Design review of a minibinder against a CBM6 domain-containing protein

The target was a CBM6 domain-containing protein from Halobacteria, possibly a single domain of it: MSHRANYATLYLGVQLAPERRVLDLDWATNVGDTTDVYEFEVPTDDAQDAYVGLQAFDVGEYGHEIEVNGEPLSGFDIPPNDGWQYWVDTLTDVTLREGTNTLRIRRDPDSRDAFAVGTVTVHWKEPDGSI

The starting design was a 70-residue minibinder: RRRRRRPLEIIATVSKDQVEEFIESFKQGIEQAGRLAGEDPDNFSVYYELIPEGDYVTVFLYVDFYDDDR

Folding the sequences together gives this model.
Amino acid sequence: MSHRANYATLYLGVQLAPERRVLDLDWATNVGDTTDVYEFEVPTDDAQDAYVGLQAFDVGEYGHEIEVNGEPLSGFDIPPNDGWQYWVDTLTDVTLREGTNTLRIRRDPDSRDAFAVGTVTVHWKEPDGSI
Amino acid sequence: RRRRRRPLEIIATVSKDQVEEFIESFKQGIEQAGRLAGEDPDNFSVYYELIPEGDYVTVFLYVDFYDDDR
């Protein structure tokens, strides 16, 4: 069975910060500890080998989470980095479903870290439509 | 001739002095993501348009994916 790559993209453009640590980024509204829920479409119930890419700014500490379909990804941990980074890791523990899927970013509530999120991409392999 | 698949379009806003780093991190990330998906990095193109807005820049990012079909 032939498979092909497919993907979905989201632009969040927000920061997650405790009120006293808000980053001086006028373009990035502070959403506190959690983002809104973002939706993306997957055209198959047979998505395989999924992974996520996350463009993040000024991450100071490990411990932040990404949730897909309401489940935190236990293996995804954004490394500290000054400035912009694009971190890519596998979607373990989560199955993408045909139709609407969801994504949400959470700041570690026990941390004083503040960071921003730019783009998020979700990638998977799907059966080729012509097979 | 290469066959274009679904284009990826992103509109972002970043600080003017961080635009180059923002775009470079995006390119590197998309290249890594493409390699994980089995895409040849020579089969996708990243380009961008910049619209200055005072101290900030709106960045339109475009990614075209092509099959390696010649």
């Amino acid at each position: 069975m032939s498979h092909r790559a497919n993907y979905a993209t989201l632009y969040l453009g927000v920061q997650l910060a405790p009120e006293r640590r808000v980053l001086d980024l006028d373009w990035a509204t502070n959403v506190g500890d959690t983002t809104d829920v973002y939706e993306f479409e997957v055209p198959t119930d047979d998505a395989q080998d999924a992974y996520v890419g996350l463009q993040a700014f000024d991450v100071g500490e490990y411990g932040h989470e990404i949730e897909v379909n309401g489940e935190p990804l236990s293996g995804f941990d954004i490394p500290p980095n000054d400035g912009w980074q694009y971190w890519v890791d596998t979607l373990t523990d989560v199955t993408l479903r045909e139709g609407t899927n969801t994504l949400r970013i959470r700041r570690d509530p026990d941390s004083r870290d503040a960071f921003a999120v730019g783009t998020v991409t979700v990638h998977w392999k799907e059966p080729d439509g012509s097979i | 001739r290469r066959r274009r698949r679904r284009p990826l379009e992103i509109i972002a806003t970043v600080s003017k002095d961080q635009v180059e780093e923002f775009i470079e991190s995006f390119k590197q990330g998309i290249e890594q993501a493409g390699r994980l998906a089995g895409e040849d990095p020579d089969n996708f193109s990243v380009y961008y348009e910049l619209i200055p807005e005072g101290d900030y820049v709106t960045v339109f990012l475009y990614v075209d994916f092509y099959d390696d079909d010649r």

All structures and binding changes described here were predicted computationally, not measured.

Step 1 made the binder replacements Arg6→Met/Thr13→Gly/Gly29→Phe, and predicted binding deteriorated. In the starting design, which served as the template, Arg6 and Thr13 made backbone hydrogen bonds to target Tyr7 and Tyr11, while Gly29 only grazed target Tyr86 and Val88. The variant could not be placed reliably. A phenyl ring may have been too bulky at position 29, or glycine may have weakened the first strand.

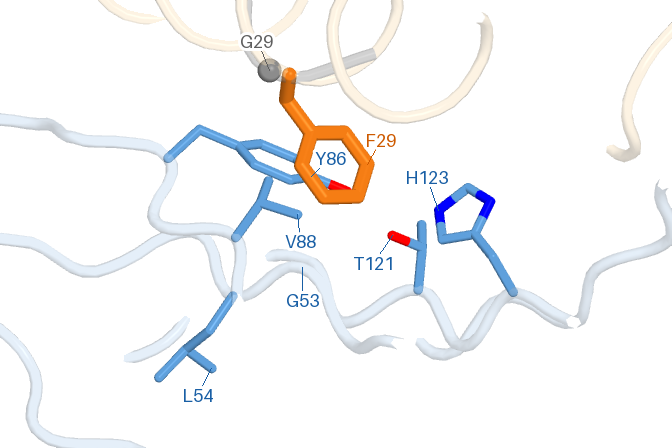
Gly29→Phe is overlaid on the earlier pose, with the old residue in gray, the new in orange, and target residues including Tyr86, Val88 and His123 in blue. Here and below, any dashes link polar atoms that lie close in one sampled model; only those that persist from model to model count as bonds in the text.

In step 2, grafting Phe26→Leu/Gly29→Pro/Tyr56→Phe onto the template loosened its predicted grip. Binder Phe26 had rested against target Tyr86 and Thr119, and binder Tyr56 had hydrogen-bonded to target Asp26. No dependable pose emerged, so the loss of a ring, the loss of a hydroxyl and a proline within the helix all remained possible causes.

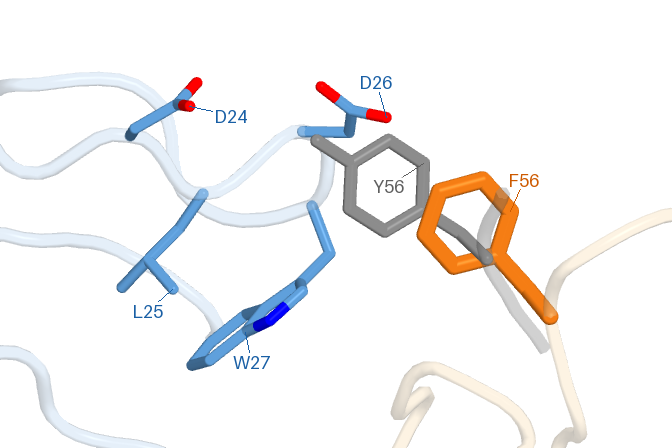
Tyr56→Phe is shown beside target Asp24, Leu25, Asp26 and Trp27.

The Leu8→Asn variant of step 3 was predicted to bind about as tightly as the template, and was not kept. The leucine had lain against target Tyr7 and Thr9. The asparagine variant's placement was uncertain, so contacts could not explain why a polar side chain made so little difference.

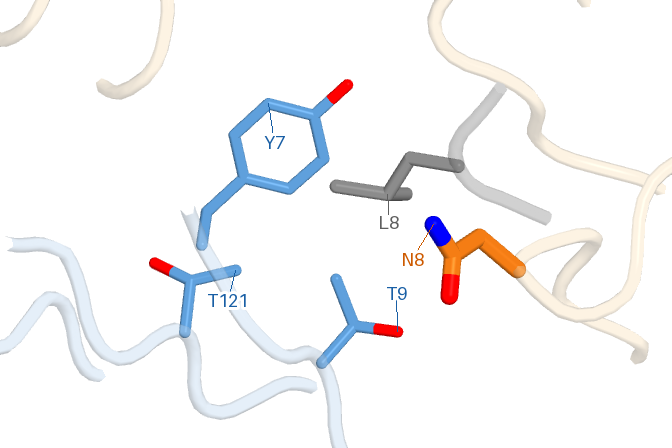
Leu8→Asn is overlaid on the earlier pose near target Tyr7, Thr9 and Thr121.

For Ser25→Pro in step 4, the takeaway was weaker predicted binding. The serine had hydrogen-bonded to target Gln55 and touched target Trp84 and Gln85. Proline cannot donate a hydrogen bond and tends to distort helices, either of which could have mattered, but there was no trustworthy pose to check.

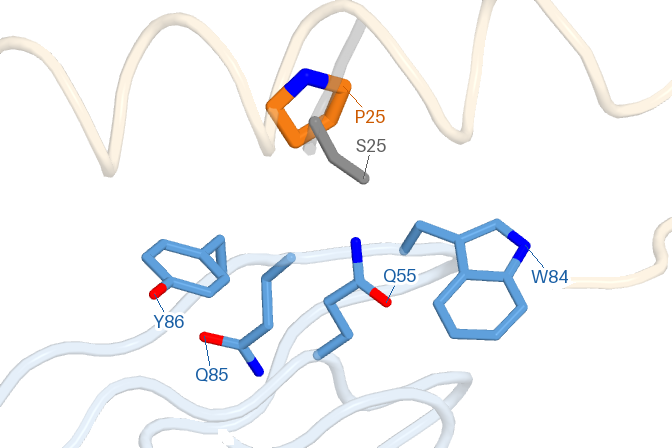
Ser25→Pro is shown with target Gln55, Trp84, Gln85 and Tyr86.

Step 5 introduced Ile10→Val/Phe22→Leu/Ser25→Tyr, which loosened the modelled hold on the target. Binder Ile10 had contacted target Tyr11 and Thr119, and binder Phe22 had contacted target Gln55 and Trp84. Shrinking both while enlarging position 25 may have spoiled the fit, although the new arrangement was too uncertain to interpret.

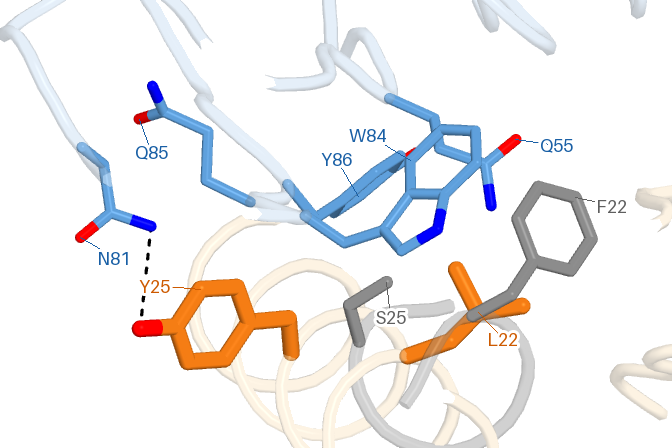
Ser25→Tyr and Phe22→Leu are shown near target Gln55, Trp84, Gln85 and Tyr86.

In step 6, the complex with the Glu21→Gln/Tyr56→Ile variant was predicted to be about as tight as the template's. Gln21 kept the contact with target Trp84 and added target Gly83. Ile56 gave up the tyrosine's hydrogen bond to target Asp26 and its contact with target Trp27, and binder Gln32 left target Val88. Gains and losses may have offset each other, and the starting design remained the template.

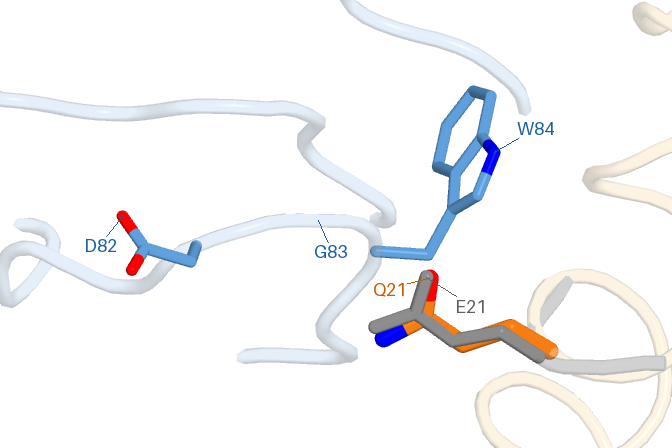
Glu21→Gln is shown beside target Asp82, Gly83 and Trp84.

With Ala12→Gln in step 7, predicted binding improved greatly. The alanine had sat against target Tyr11, whereas the longer glutamine reached target Trp84, and the binder shifted its pose. Binder Arg3 gained a salt bridge with target Asp128, binder Glu9 a backbone hydrogen bond to target Tyr11, and binder Ile10 a contact with target Thr121. Binder Phe22 and Ser25 lost their hydrogen bonds to target Gln55, and binder Leu8 left target Thr9. The benefit probably reflected this reseating as well as the glutamine's own contact. The variant became the template.

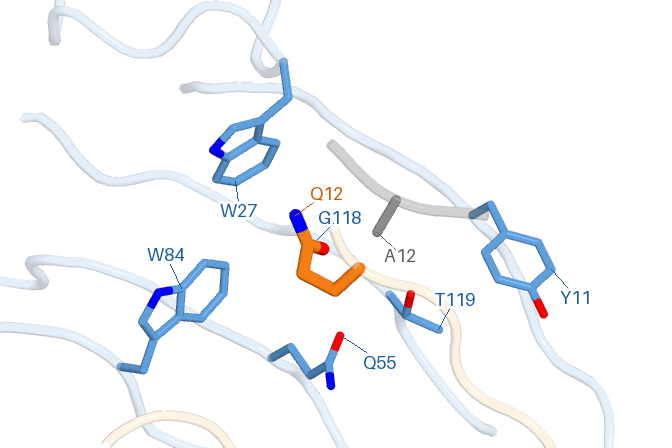
Ala12→Gln is shown among target Tyr11, Trp27, Gln55, Trp84 and Thr119.

Grafting Leu8→Met/Gln32→Arg onto that template in step 8 improved its predicted grip. Met8 kept the leucine's contacts with target Tyr7 and Thr121, added target Thr9 and His123, and made a backbone hydrogen bond to target Tyr7. On the helix, Gln32 had lacked a stable partner, but Arg32 lay against target Trp87 and Val88 and hydrogen-bonded to the latter's backbone. Both long, flexible side chains seemed suited to reaching across the target's strands, though neither was tested alone. Both were carried forward.

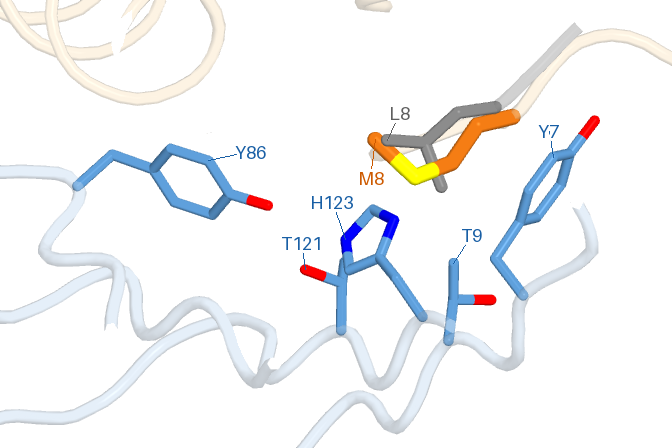
Leu8→Met is shown with target Tyr7, Thr9, Thr121 and His123.

The Ala33→Gly variant of step 9 was expected to bind about as tightly as the template. Removing the methyl group left only a glancing contact with target Tyr51, and binder Arg32 lost target Trp87. Binder Ile30 and Glu39 picked up target Tyr86 and Lys125, respectively, perhaps in compensation. The template stayed as it was.

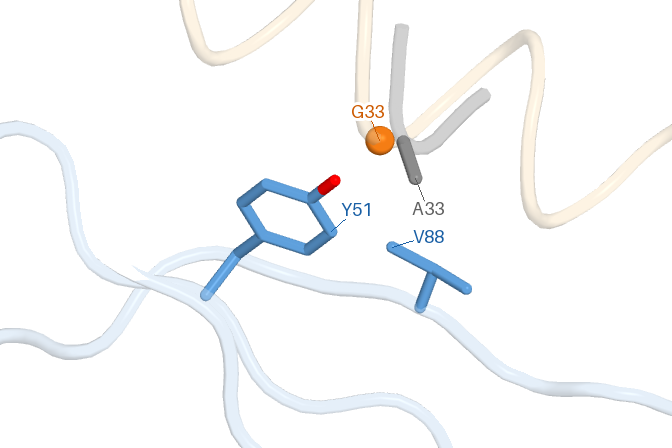
Ala33→Gly is shown beside target Tyr51 and Val88.

Step 10 combined Gln12→Glu/Gln18→Arg/Ser25→Ala, and predicted binding deteriorated sharply. Glu12 still touched target Trp84 and even added hydrogen bonds to target Thr119. Arg18 stayed against target Phe57 and Trp84 but lacked the glutamine's hydrogen bond to that tryptophan, while Ala25 kept the contact with target Gln85. Putting charges in place of neutral amides beside aromatic rings may have carried a cost in shedding water, but no single replacement could be blamed.

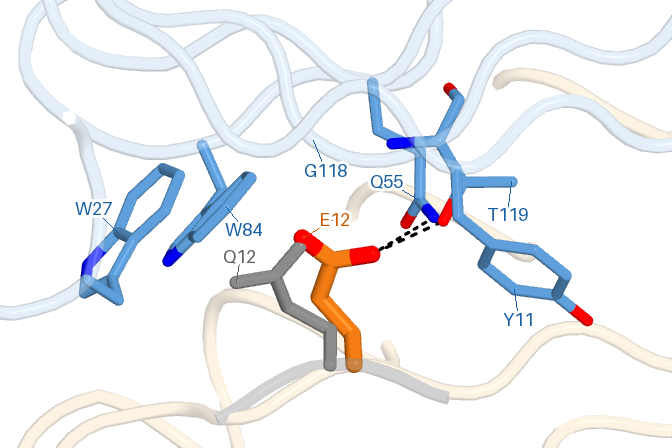
Gln12→Glu is shown with target Trp84, Gly118 and Thr119.

In step 11, adding Arg5→Trp/Leu36→Lys loosened the template's computed grip. Trp5 removed a like-charge pairing with target Arg4 but lost a hydrogen bond to target Asn6. Lys36 formed a salt bridge with target Asp89 but gave up the leucine's contact with target Val88, and binder Arg32 also stopped packing against that valine. The better charge pairing may not have repaid the lost nonpolar contact.

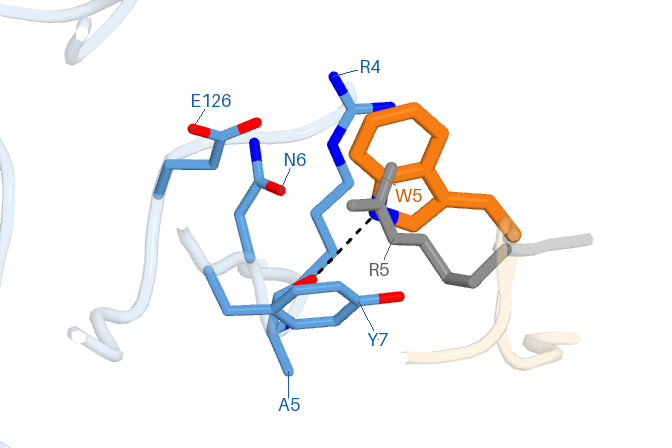
Arg5→Trp is shown near target Arg4, Ala5, Asn6 and Tyr7.

The Phe26→Gln variant of step 12 was predicted to bind far less tightly than the template. The phenylalanine had rested on target Tyr86. Glutamine still touched that ring and added hydrogen bonds to target Gln55 and the backbone of target Gln85. Other contacts rearranged, with binder Met8, Ile10 and Gln18 losing packing against target Thr9, Thr121 and Trp84, respectively. This lone replacement suggested that new polar contacts could not substitute for a large nonpolar ring at this point on the helix.

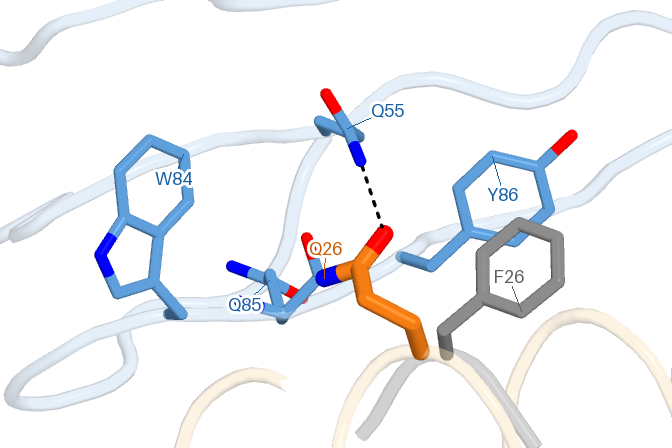
Phe26→Gln is shown with target Gln55, Trp84, Gln85 and Tyr86.

For Pro7→Thr/Glu21→Gln/Ala33→Gly in step 13, the takeaway was better predicted binding. Pro7 had only brushed target Tyr7, whereas Thr7 made a backbone hydrogen bond to it, although binder Arg6 lost its own. Gln21 kept the glutamate's contacts with target Gly83 and Trp84 and added a hydrogen bond to the backbone of target Asp82. Gly33 again eased off target Tyr51 as binder Ile30 met target Tyr86.

Threonine suits a strand better than proline, and the other two replacements had appeared in neutral steps, so Thr7 was a plausible contributor, though it was not isolated. All three entered the template.

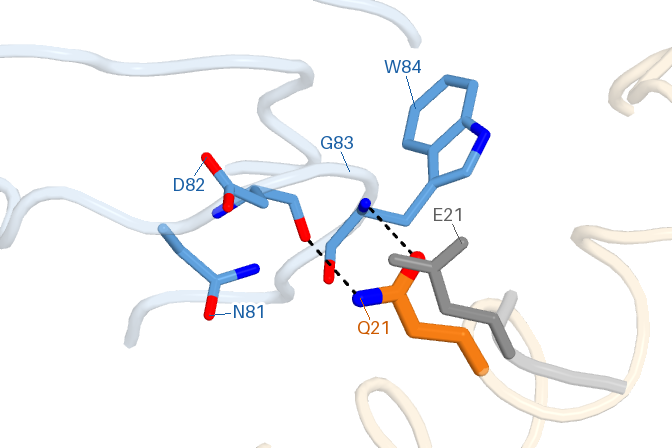
Glu21→Gln is shown beside target Asn81, Asp82, Gly83 and Trp84.

Grafting Arg4→Leu/Gln18→Asp onto the template in step 14 left its predicted grip about unchanged. Binder position 4 had no lasting target contact with either side chain. Asp18 still touched target Trp84 but lost the hydrogen bond to it and the contact with target Phe57, while binder Arg5 gained a hydrogen bond to the backbone of target Ala5. The glutamine's extra contacts thus appeared dispensable or replaceable. Neither replacement was kept.

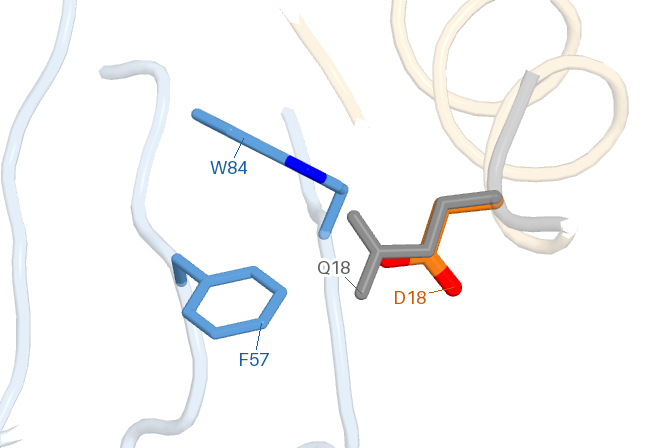
Gln18→Asp is shown with target Phe57 and Trp84.

In step 15, the complex with the Arg6→Phe/Met8→Glu/Phe22→Gly variant was predicted to be far weaker than the template's. Phe6 took up target Tyr7, Thr121 and His123, previously covered by binder Met8, while Glu8 lay against target Tyr86 and binder Thr7 lost its backbone hydrogen bond. Gly22 retained almost none of the phenylalanine's contact with target Gln55 and Trp84. A displaced strand and a gap beside the helix were both plausible causes.

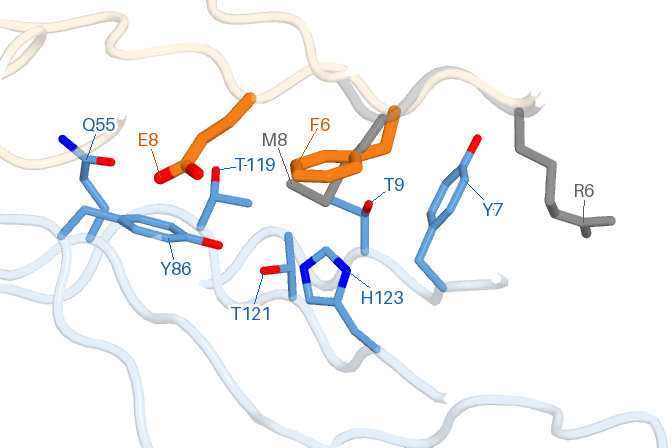
Met8→Glu and Arg6→Phe are shown with the old binder overlaid on the new pose, near target Tyr7, Tyr86, Thr121 and His123.

With Glu39→Asp/Phe65→Tyr in step 16, predicted binding held roughly steady. The shorter acid in the binder's loop preserved the salt bridge with target Lys125, and Tyr65 stayed against target Ala5 and Tyr7 while losing target His123. These conservative replacements apparently retained enough of the original chemistry, and the template was left unchanged.

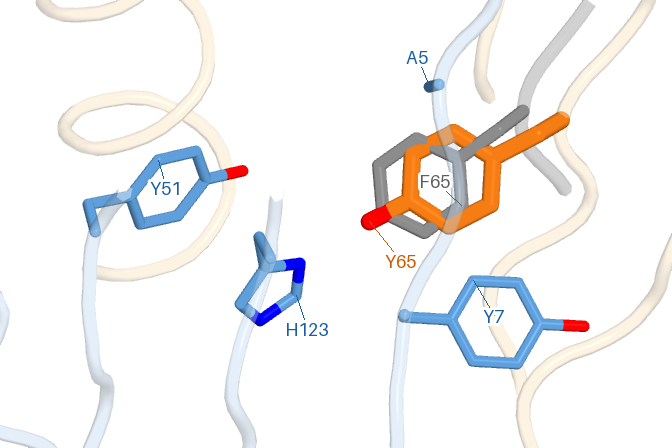
Phe65→Tyr is shown with target Ala5, Tyr7, Tyr51 and His123.

The best design was the template from step 13, which carried Pro7→Thr/Leu8→Met/Ala12→Gln/Glu21→Gln/Gln32→Arg/Ala33→Gly. It was predicted to bind far better than the starting design, and its interface was modelled with confidence.

Its sequence was: RRRRRRTMEIIQTVSKDQVEQFIESFKQGIERGGRLAGEDPDNFSVYYELIPEGDYVTVFLYVDFYDDDR

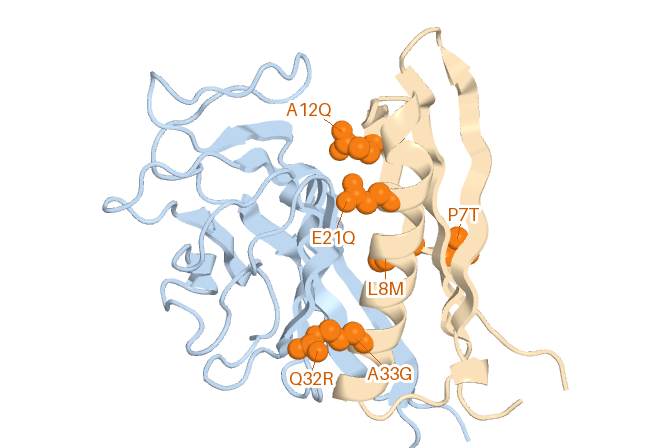
The whole final complex is shown with the target in pale blue, the binder in pale orange and the side chains that differ from the start as orange spheres.

Overall, the predictions favored a binder that laid its first strand and helix across the target's strands. On the binder's strand, they favored backbone hydrogen bonds from Thr7 and Met8 to target Tyr7, with the long nonpolar methionine reaching target Thr9, Thr121 and His123. The clearest single gain came from neutral glutamine at binder position 12, against target Trp84. Binder Val14, Gln18, Gln21 and Phe22 also surrounded that tryptophan with nonpolar and amide side chains.

On the helix, the best-supported preference was for phenylalanine at position 26, against target Tyr86. Evidence from combined replacements also favored binder Arg32 and Leu36 over target Val88 and Asp89, with the arginine forming a salt bridge to that aspartate in the final model. Binder positions 18 and 33 tolerated smaller residues, position 39 accepted either acid opposite target Lys125, and position 65 accepted phenylalanine or tyrosine.

The predictions disfavored proline within the binder's helix and trading Phe26 for a polar amide. Less certainly, because these came in combinations, they disfavored acids at binder positions 8 and 12 and smaller side chains at position 22. New hydrogen bonds or salt bridges did not ensure better predicted binding, particularly when nonpolar packing was lost along the way.